# Nanobody replacements against three-finger toxin 3FTx-2

The target was three-finger toxin 3FTx-2 from Micrurus corallinus: ANTLFCDNSNVPSIRTRKRCLKNQKLCYKMTFFTPGFGWTQIKGCIHRCPESTPNEKYQCCSTDNCI

The starting nanobody, numbered sequentially along its chain, was: QVQLVESGGGLVQPGGSLRLSCAASGFKFYPPYETWVRQAPGKGPEWIATIYEDGKTAYADSTKGRFTISRDNAKNTLYLQMTSLKPEDTALYYCARLVLDQNTPRLRLYRGPGTQVTVSS

Predicted complex (target, then binder):
Amino acid sequence: ANTLFCDNSNVPSIRTRKRCLKNQKLCYKMTFFTPGFGWTQIKGCIHRCPESTPNEKYQCCSTDNCI
Amino acid sequence: QVQLVESGGGLVQPGGSLRLSCAASGFKFYPPYETWVRQAPGKGPEWIATIYEDGKTAYADSTKGRFTISRDNAKNTLYLQMTSLKPEDTALYYCARLVLDQNTPRLRLYRGPGTQVTVSS
């Protein structure tokens, strides 16, 4: 069982990667609206891909740094 | 149920300082995204600062150098330290925190009712 690594570059000028916990088998990107800022993206590791809604979009994948 | 309650606002003279708090209850994990937003009457919402899961921070240009976001995970509380306050900082300040919804397996951005900050001589 290999450890998954995912992009965690949530601050625009800083590129980071995160080592996922054993039960986190996916990388995700969530897109949502922050009042006063606009459309916001966060990235990381997740156990199960949430279902997208019109206001909260998820993209998930299962290989290192895939998003 | 997730509840966010801001406090620490009030009336302050120009040049003064305030520390706002946002206490949270009703969730079980460390949130991946926490932010402060303000809104003055007749204006749209203005983003102020964000702190991310890894502790990195970002600030709006309008308050850069004067306001500092931080959090205390043991107290489940988000803070905004404000210094060198100006009349244009007068607004309702509220926190917004991305937490796991207890009823569904998804992250949601929750917002509190806000705390008023008034900067006047």

Every structure and binding effect described here was computed rather than measured.

## The CDR3 and CDR2 loops

The binder with T35Q+L107Y+R108Y+L109F was expected to bind far less avidly than its parent, the starting design. In CDR3, L107 had rested on target M30 and made a backbone hydrogen bond to target Y58, while L109 lay against target F32. R108 and CDR1 residue T35 had only grazed the toxin. The variant could not be placed reliably, so crowding by three new aromatic rings was only a possible cause. It was dropped.

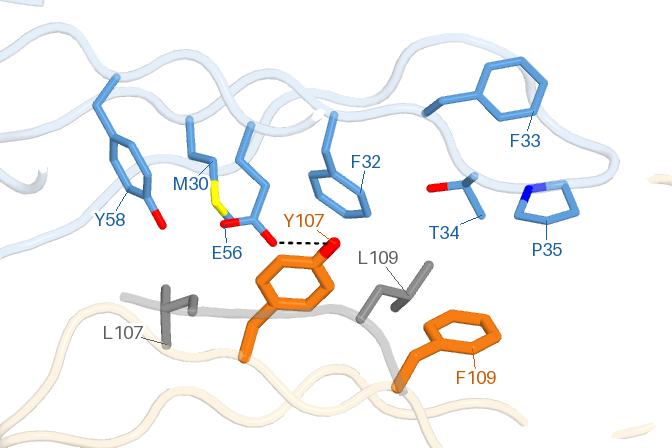
L107Y and L109F near target M30, F32 and Y58, with old side chains gray, new ones orange and target residues blue. The close-ups each come from a single predicted structure, whose polar contacts are dashed; the text follows the consensus of the predictions, so the two can differ.

The predicted interface for K56N+T57W+L100Y+P105V was better than the parent's. In CDR2, N56 kept the lysine's contacts with target V11 and I14, and W57 brushed V11. In CDR3, Y100 reached target I46, where leucine had found no steady partner, and V105 settled against target R48. Binder D54 also gained a hydrogen bond to target T16, and R106 one to the backbone of target E51. The broader footprint plausibly helped, though this variant isolated no single replacement. It became the parent.

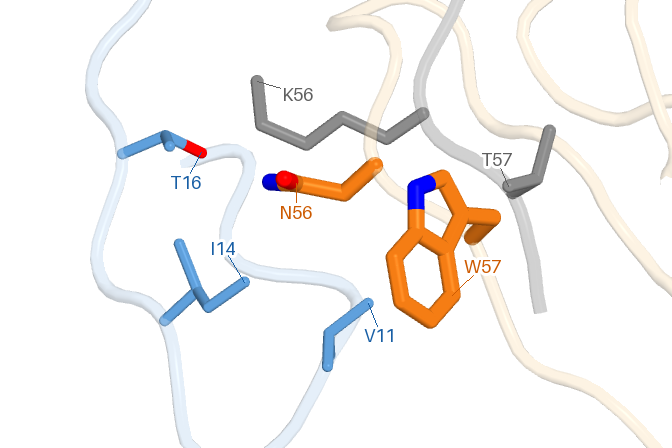
K56N and T57W beside target V11, I14 and T16.

## CDR2 beside target N10 and K18

In the predictions, Y52N+E53Y appeared to compromise binding severely. Y52 had covered target loop residues N10 and V11, and E53 had formed a salt bridge with target K18. No dependable pose emerged, perhaps because a broad ring and a charge pair were removed together. The parent stayed.

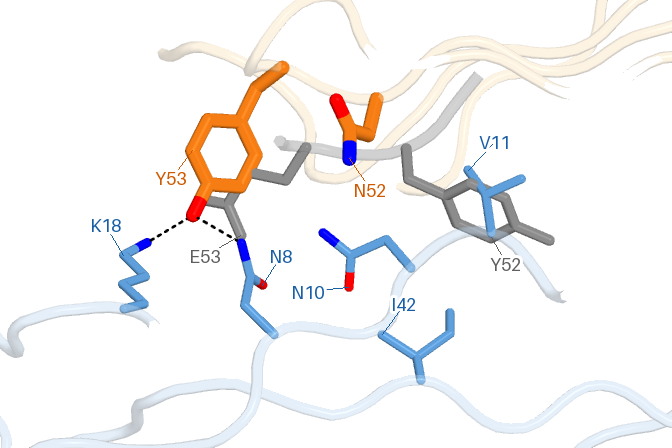
Y52N and E53Y near target N10, V11 and K18.

The binder with Y52H+E53Y was predicted to bind far less avidly than the parent. Histidine retained a ring at position 52, yet this variant also lacked a reliable pose. The shared E53Y, which left no negative charge there for target K18, was a reasonable suspect, but it was never tested alone. Neither replacement was kept.

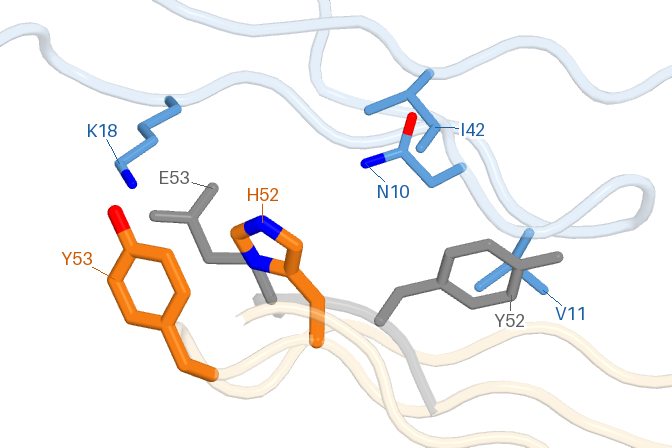
Y52H and E53Y with target N10, V11, K18 and I42.

## The tyrosines of CDR1 and CDR2

For Y33F+V105G, the modelled interface was about equal to that of the parent, which was retained. In CDR1, F33 lost the tyrosine's hydrogen bond to target T34 but still nestled among target F32, T34, T40 and I42. G105 gave up the valine's packing against target R48. The ring at 33 seemed to matter more than its hydroxyl, although the two replacements could have offset each other.

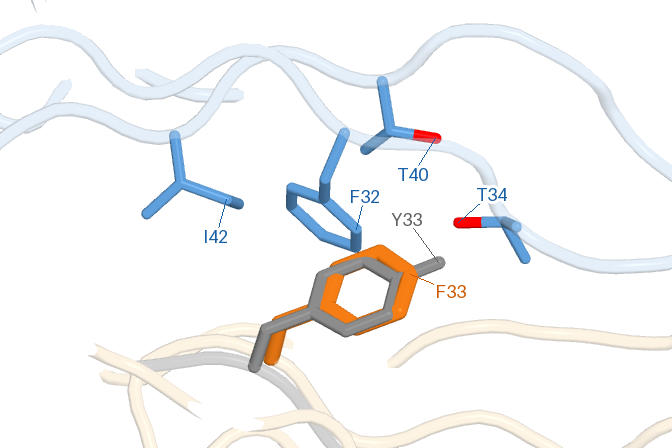
Y33F among target F32, T34, T40 and I42.

By computation, Y33F+N56R+W57T+L109F appeared to weaken binding greatly. F33 and F109 kept their predecessors' packing partners, T57 lost a faint touch on target V11, and R56 hydrogen-bonded to target T16 and the backbone of target N8. Despite further gains elsewhere, binder D54 lost its bond to T16, and R106 lost both its bond to target E51 and its salt bridge with target E56. The long arginine at 56 may have displaced D54, but no one replacement could be blamed. The variant was set aside.

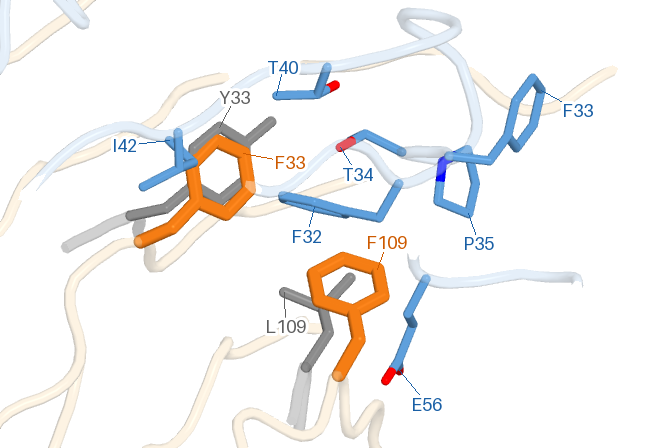
Y33F and L109F near target F32, T34, I42 and E56.

The binder with Y52D was expected to bind less avidly than the parent and was not kept. Aspartate still met target N10 and V11, and new hydrogen bonds formed from the P32 backbone to target N10 and from E53 and D54 to target N8. D54, however, let go of target T16. The extra bonds presumably could not repay the loss of aromatic surface or the cost of stripping water from a carboxylate.

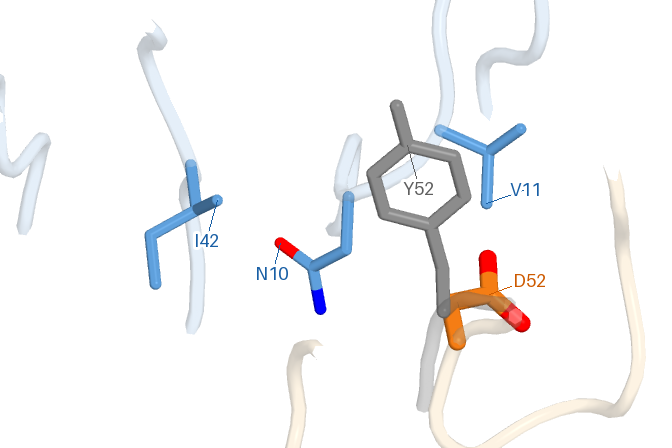
Y52D beside target N10, V11 and I42.

## CDR3 along target Y28, M30 and R48

The computed interface for L107H was roughly level with the parent's. Like leucine, histidine lay against target Y28 and M30, and it hydrogen-bonded to target Y58 where leucine had used its backbone. Binder Y100 and Q102 gained contact with target H47, while L98 left target M30 and L109 left target F32. These shifts along CDR3 may have cancelled out, and the parent stood.

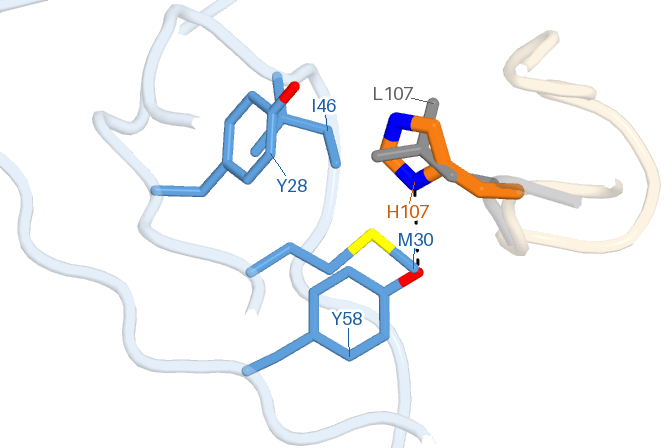
L107H with target Y28, M30 and Y58.

In the modelling, V105G alone appeared to boost binding slightly, and it was carried forward. Valine had pressed on target R48, whereas glycine only skimmed target I46, R48 and P50, so the contacts did not explain the gain. Glycine's backbone freedom may have eased strain in the loop.

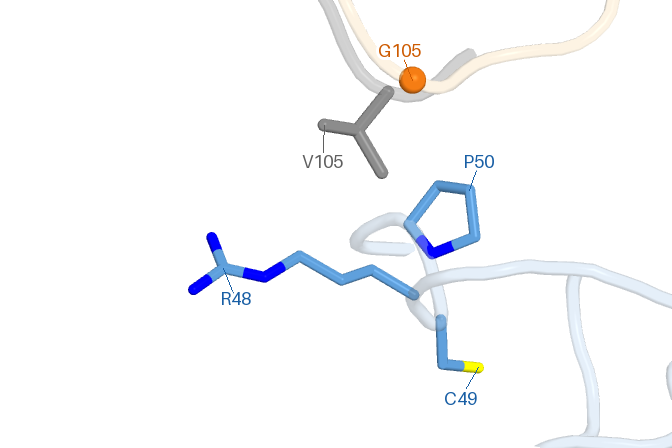
V105G beside target R48, C49 and P50.

The binder with Y33F+L107H was predicted to bind about as avidly as its new parent. H107 hydrogen-bonded to target Y28 and Y58 while preserving the leucine's packing and backbone bond. Meanwhile, F33 lacked the bond to target T34, and binder N56 lost contact with target I14. A gain at one site may have balanced losses at the others, and the pair was not adopted.

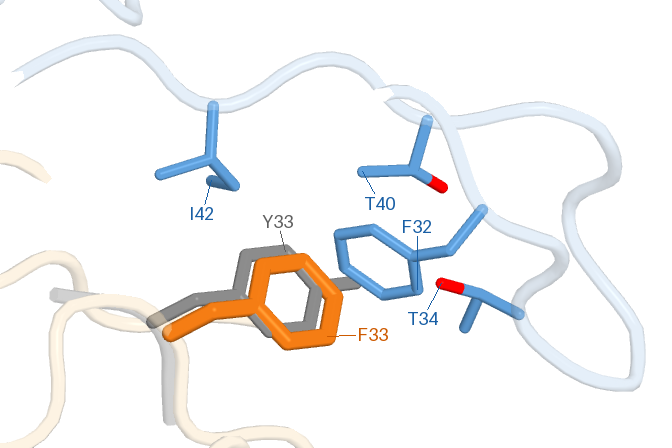
Y33F against target F32, T34, T40 and I42.

The predicted interface for Q102E+G105V was probably worse than that of the parent, which remained in place. Position 102 had no steady target contact as either residue, and V105 returned to target R48. Binder E53 gained packing on target K18, but Y52, R106 and L109 lost theirs on target I42, P50 and F32, respectively. The result fitted a mild preference for glycine at 105 and left the glutamate's effect unresolved.

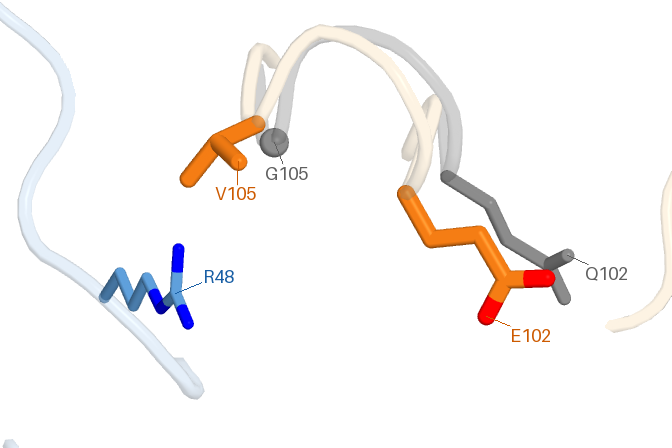
Q102E and G105V with target R48.

According to the calculations, Q102E+L107H appeared to strengthen binding, and this variant became the parent. H107 again added hydrogen bonds to target Y28 and Y58 while keeping the packing on target Y28 and M30, and binder D54 now also packed against target T16. An imidazole suits such a site, offering a flat face to methionine and polar nitrogens to tyrosines. E102 still had no steady partner, though it may have contributed longer-range attraction to the basic toxin. Since neither replacement had improved an earlier variant, the credit belonged to the pair.

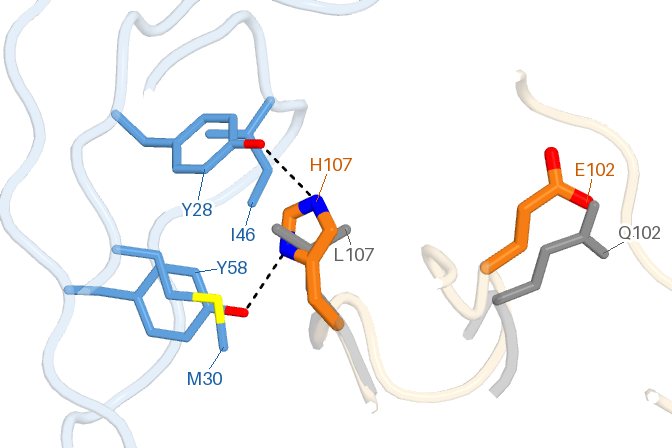
L107H and Q102E with target Y28, M30, I46 and Y58.

## Contacts across the three CDRs

The binder with Y33F+Y52N+L98I+H107F was expected to bind far less avidly than the parent and was discarded. Y52 had spanned target N10 and I42, and L98 in CDR3 had sat on the hydrophobic strand residues M30, F32 and I42 of the target. Phenylalanine could not supply the side-chain hydrogen bonds of Y33 or H107, and isoleucine branches closer to the backbone than leucine. Without a trustworthy pose, these possible costs could not be separated.

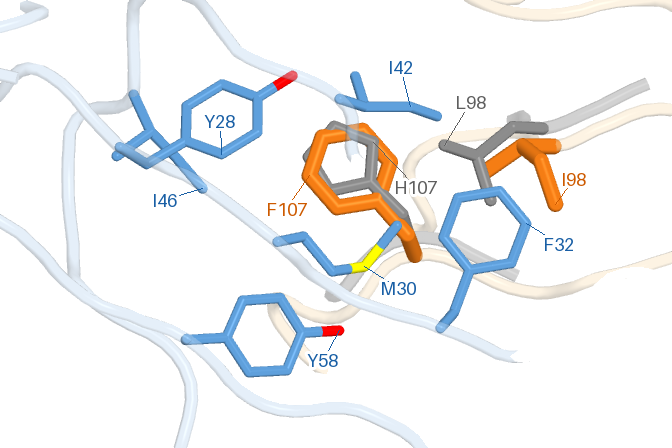
H107F and L98I near target Y28, M30, F32, I42 and Y58.

For Y33F+Y52D+N56R+W57T, the modelled interface was far worse than the parent's. The variant altered the CDR2 surface that had met target N10, V11 and I14, and no clear binding position was found. Y52D had already been unfavorable alone, and the other three replacements had appeared together in a much poorer variant, so their costs may have accumulated. The parent was unchanged.

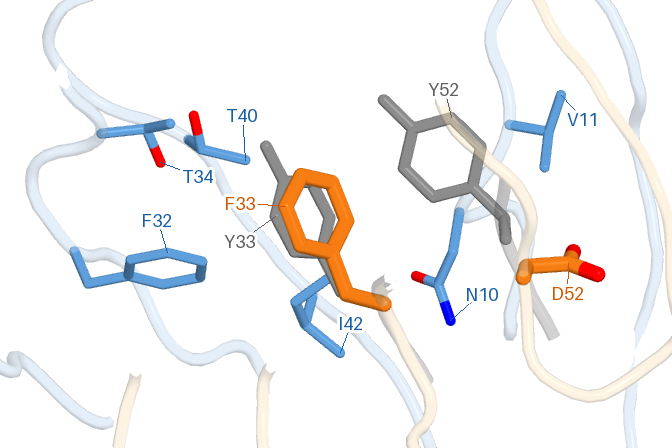
Y33F and Y52D near target N10, V11, F32, T34 and I42.

In the predictions, Y100L appeared to compromise binding, so tyrosine stayed. Restoring the original leucine removed the contact with target I46, and binder D54 lost its packing on target T16. This single reversal suggested that the longer aromatic side chain was needed to reach I46, and that L100Y had contributed to the earlier gain.

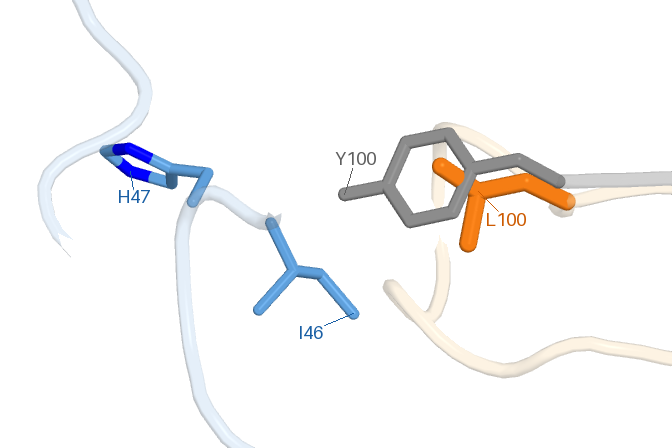
Y100L beside target I46 and H47.

The binder with N56I was predicted to bind less avidly than the parent and was not retained. Isoleucine met target V11 and I14 just as asparagine had, a seemingly natural hydrophobic match. Yet binder D54 abandoned target T16 for target N8, and L98 lost contact with target I42. Asparagine may have supported a CDR2 shape that held D54 against T16, a bond also absent with lysine or arginine at 56.

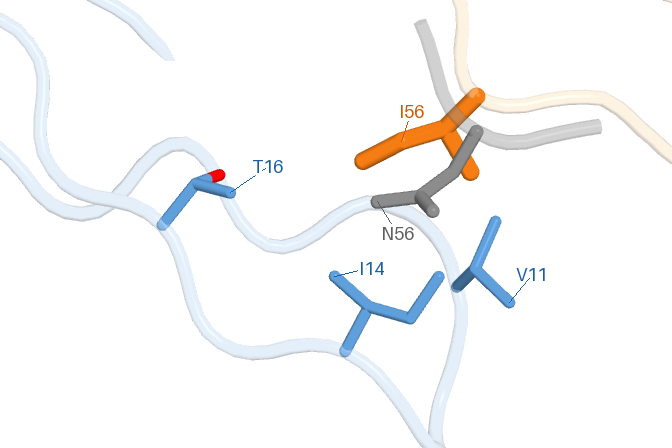
N56I beside target V11, I14 and T16.

## The whole interface

The best design carried K56N+T57W+L100Y+Q102E+P105G+L107H. It had a confidently modelled interface and was predicted to bind far better than the starting nanobody.

Its sequence was: QVQLVESGGGLVQPGGSLRLSCAASGFKFYPPYETWVRQAPGKGPEWIATIYEDGNWAYADSTKGRFTISRDNAKNTLYLQMTSLKPEDTALYYCARLVYDENTGRHRLYRGPGTQVTVSS

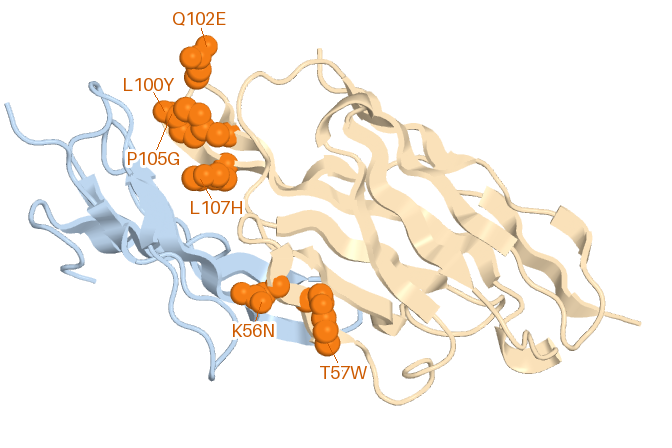
The final complex, with the target pale blue, the binder pale orange and side chains that differ from the start as orange spheres.

The predictions favored a binder that covered the target's hydrophobic M30, F32 and I42 with an aromatic ring at 33 and leucines at 98 and 109, although those leucines were only replaced in combinations. Framework residues V37, P45 and W47, never varied, lay against target P35, G36 and F37. In CDR2, the preferred arrangement had tyrosine at 52, glutamate at 53 facing target K18, and a small polar asparagine at 56, with D54 bonded to target T16. In CDR3, it had tyrosine at 100 reaching target I46, a slight preference for glycine at 105, and R106 paired with target E56. Histidine at 107, bonded to target Y28 and Y58, was favored together with E102.

The predictions disfavored aspartate at 52, isoleucine at 56 and leucine at 100, along with every combination that removed Y52 or E53, or introduced R56 or F109. New hydrogen bonds were a poor guide by themselves, since several variants gained them while losing established contacts and were predicted to bind less well.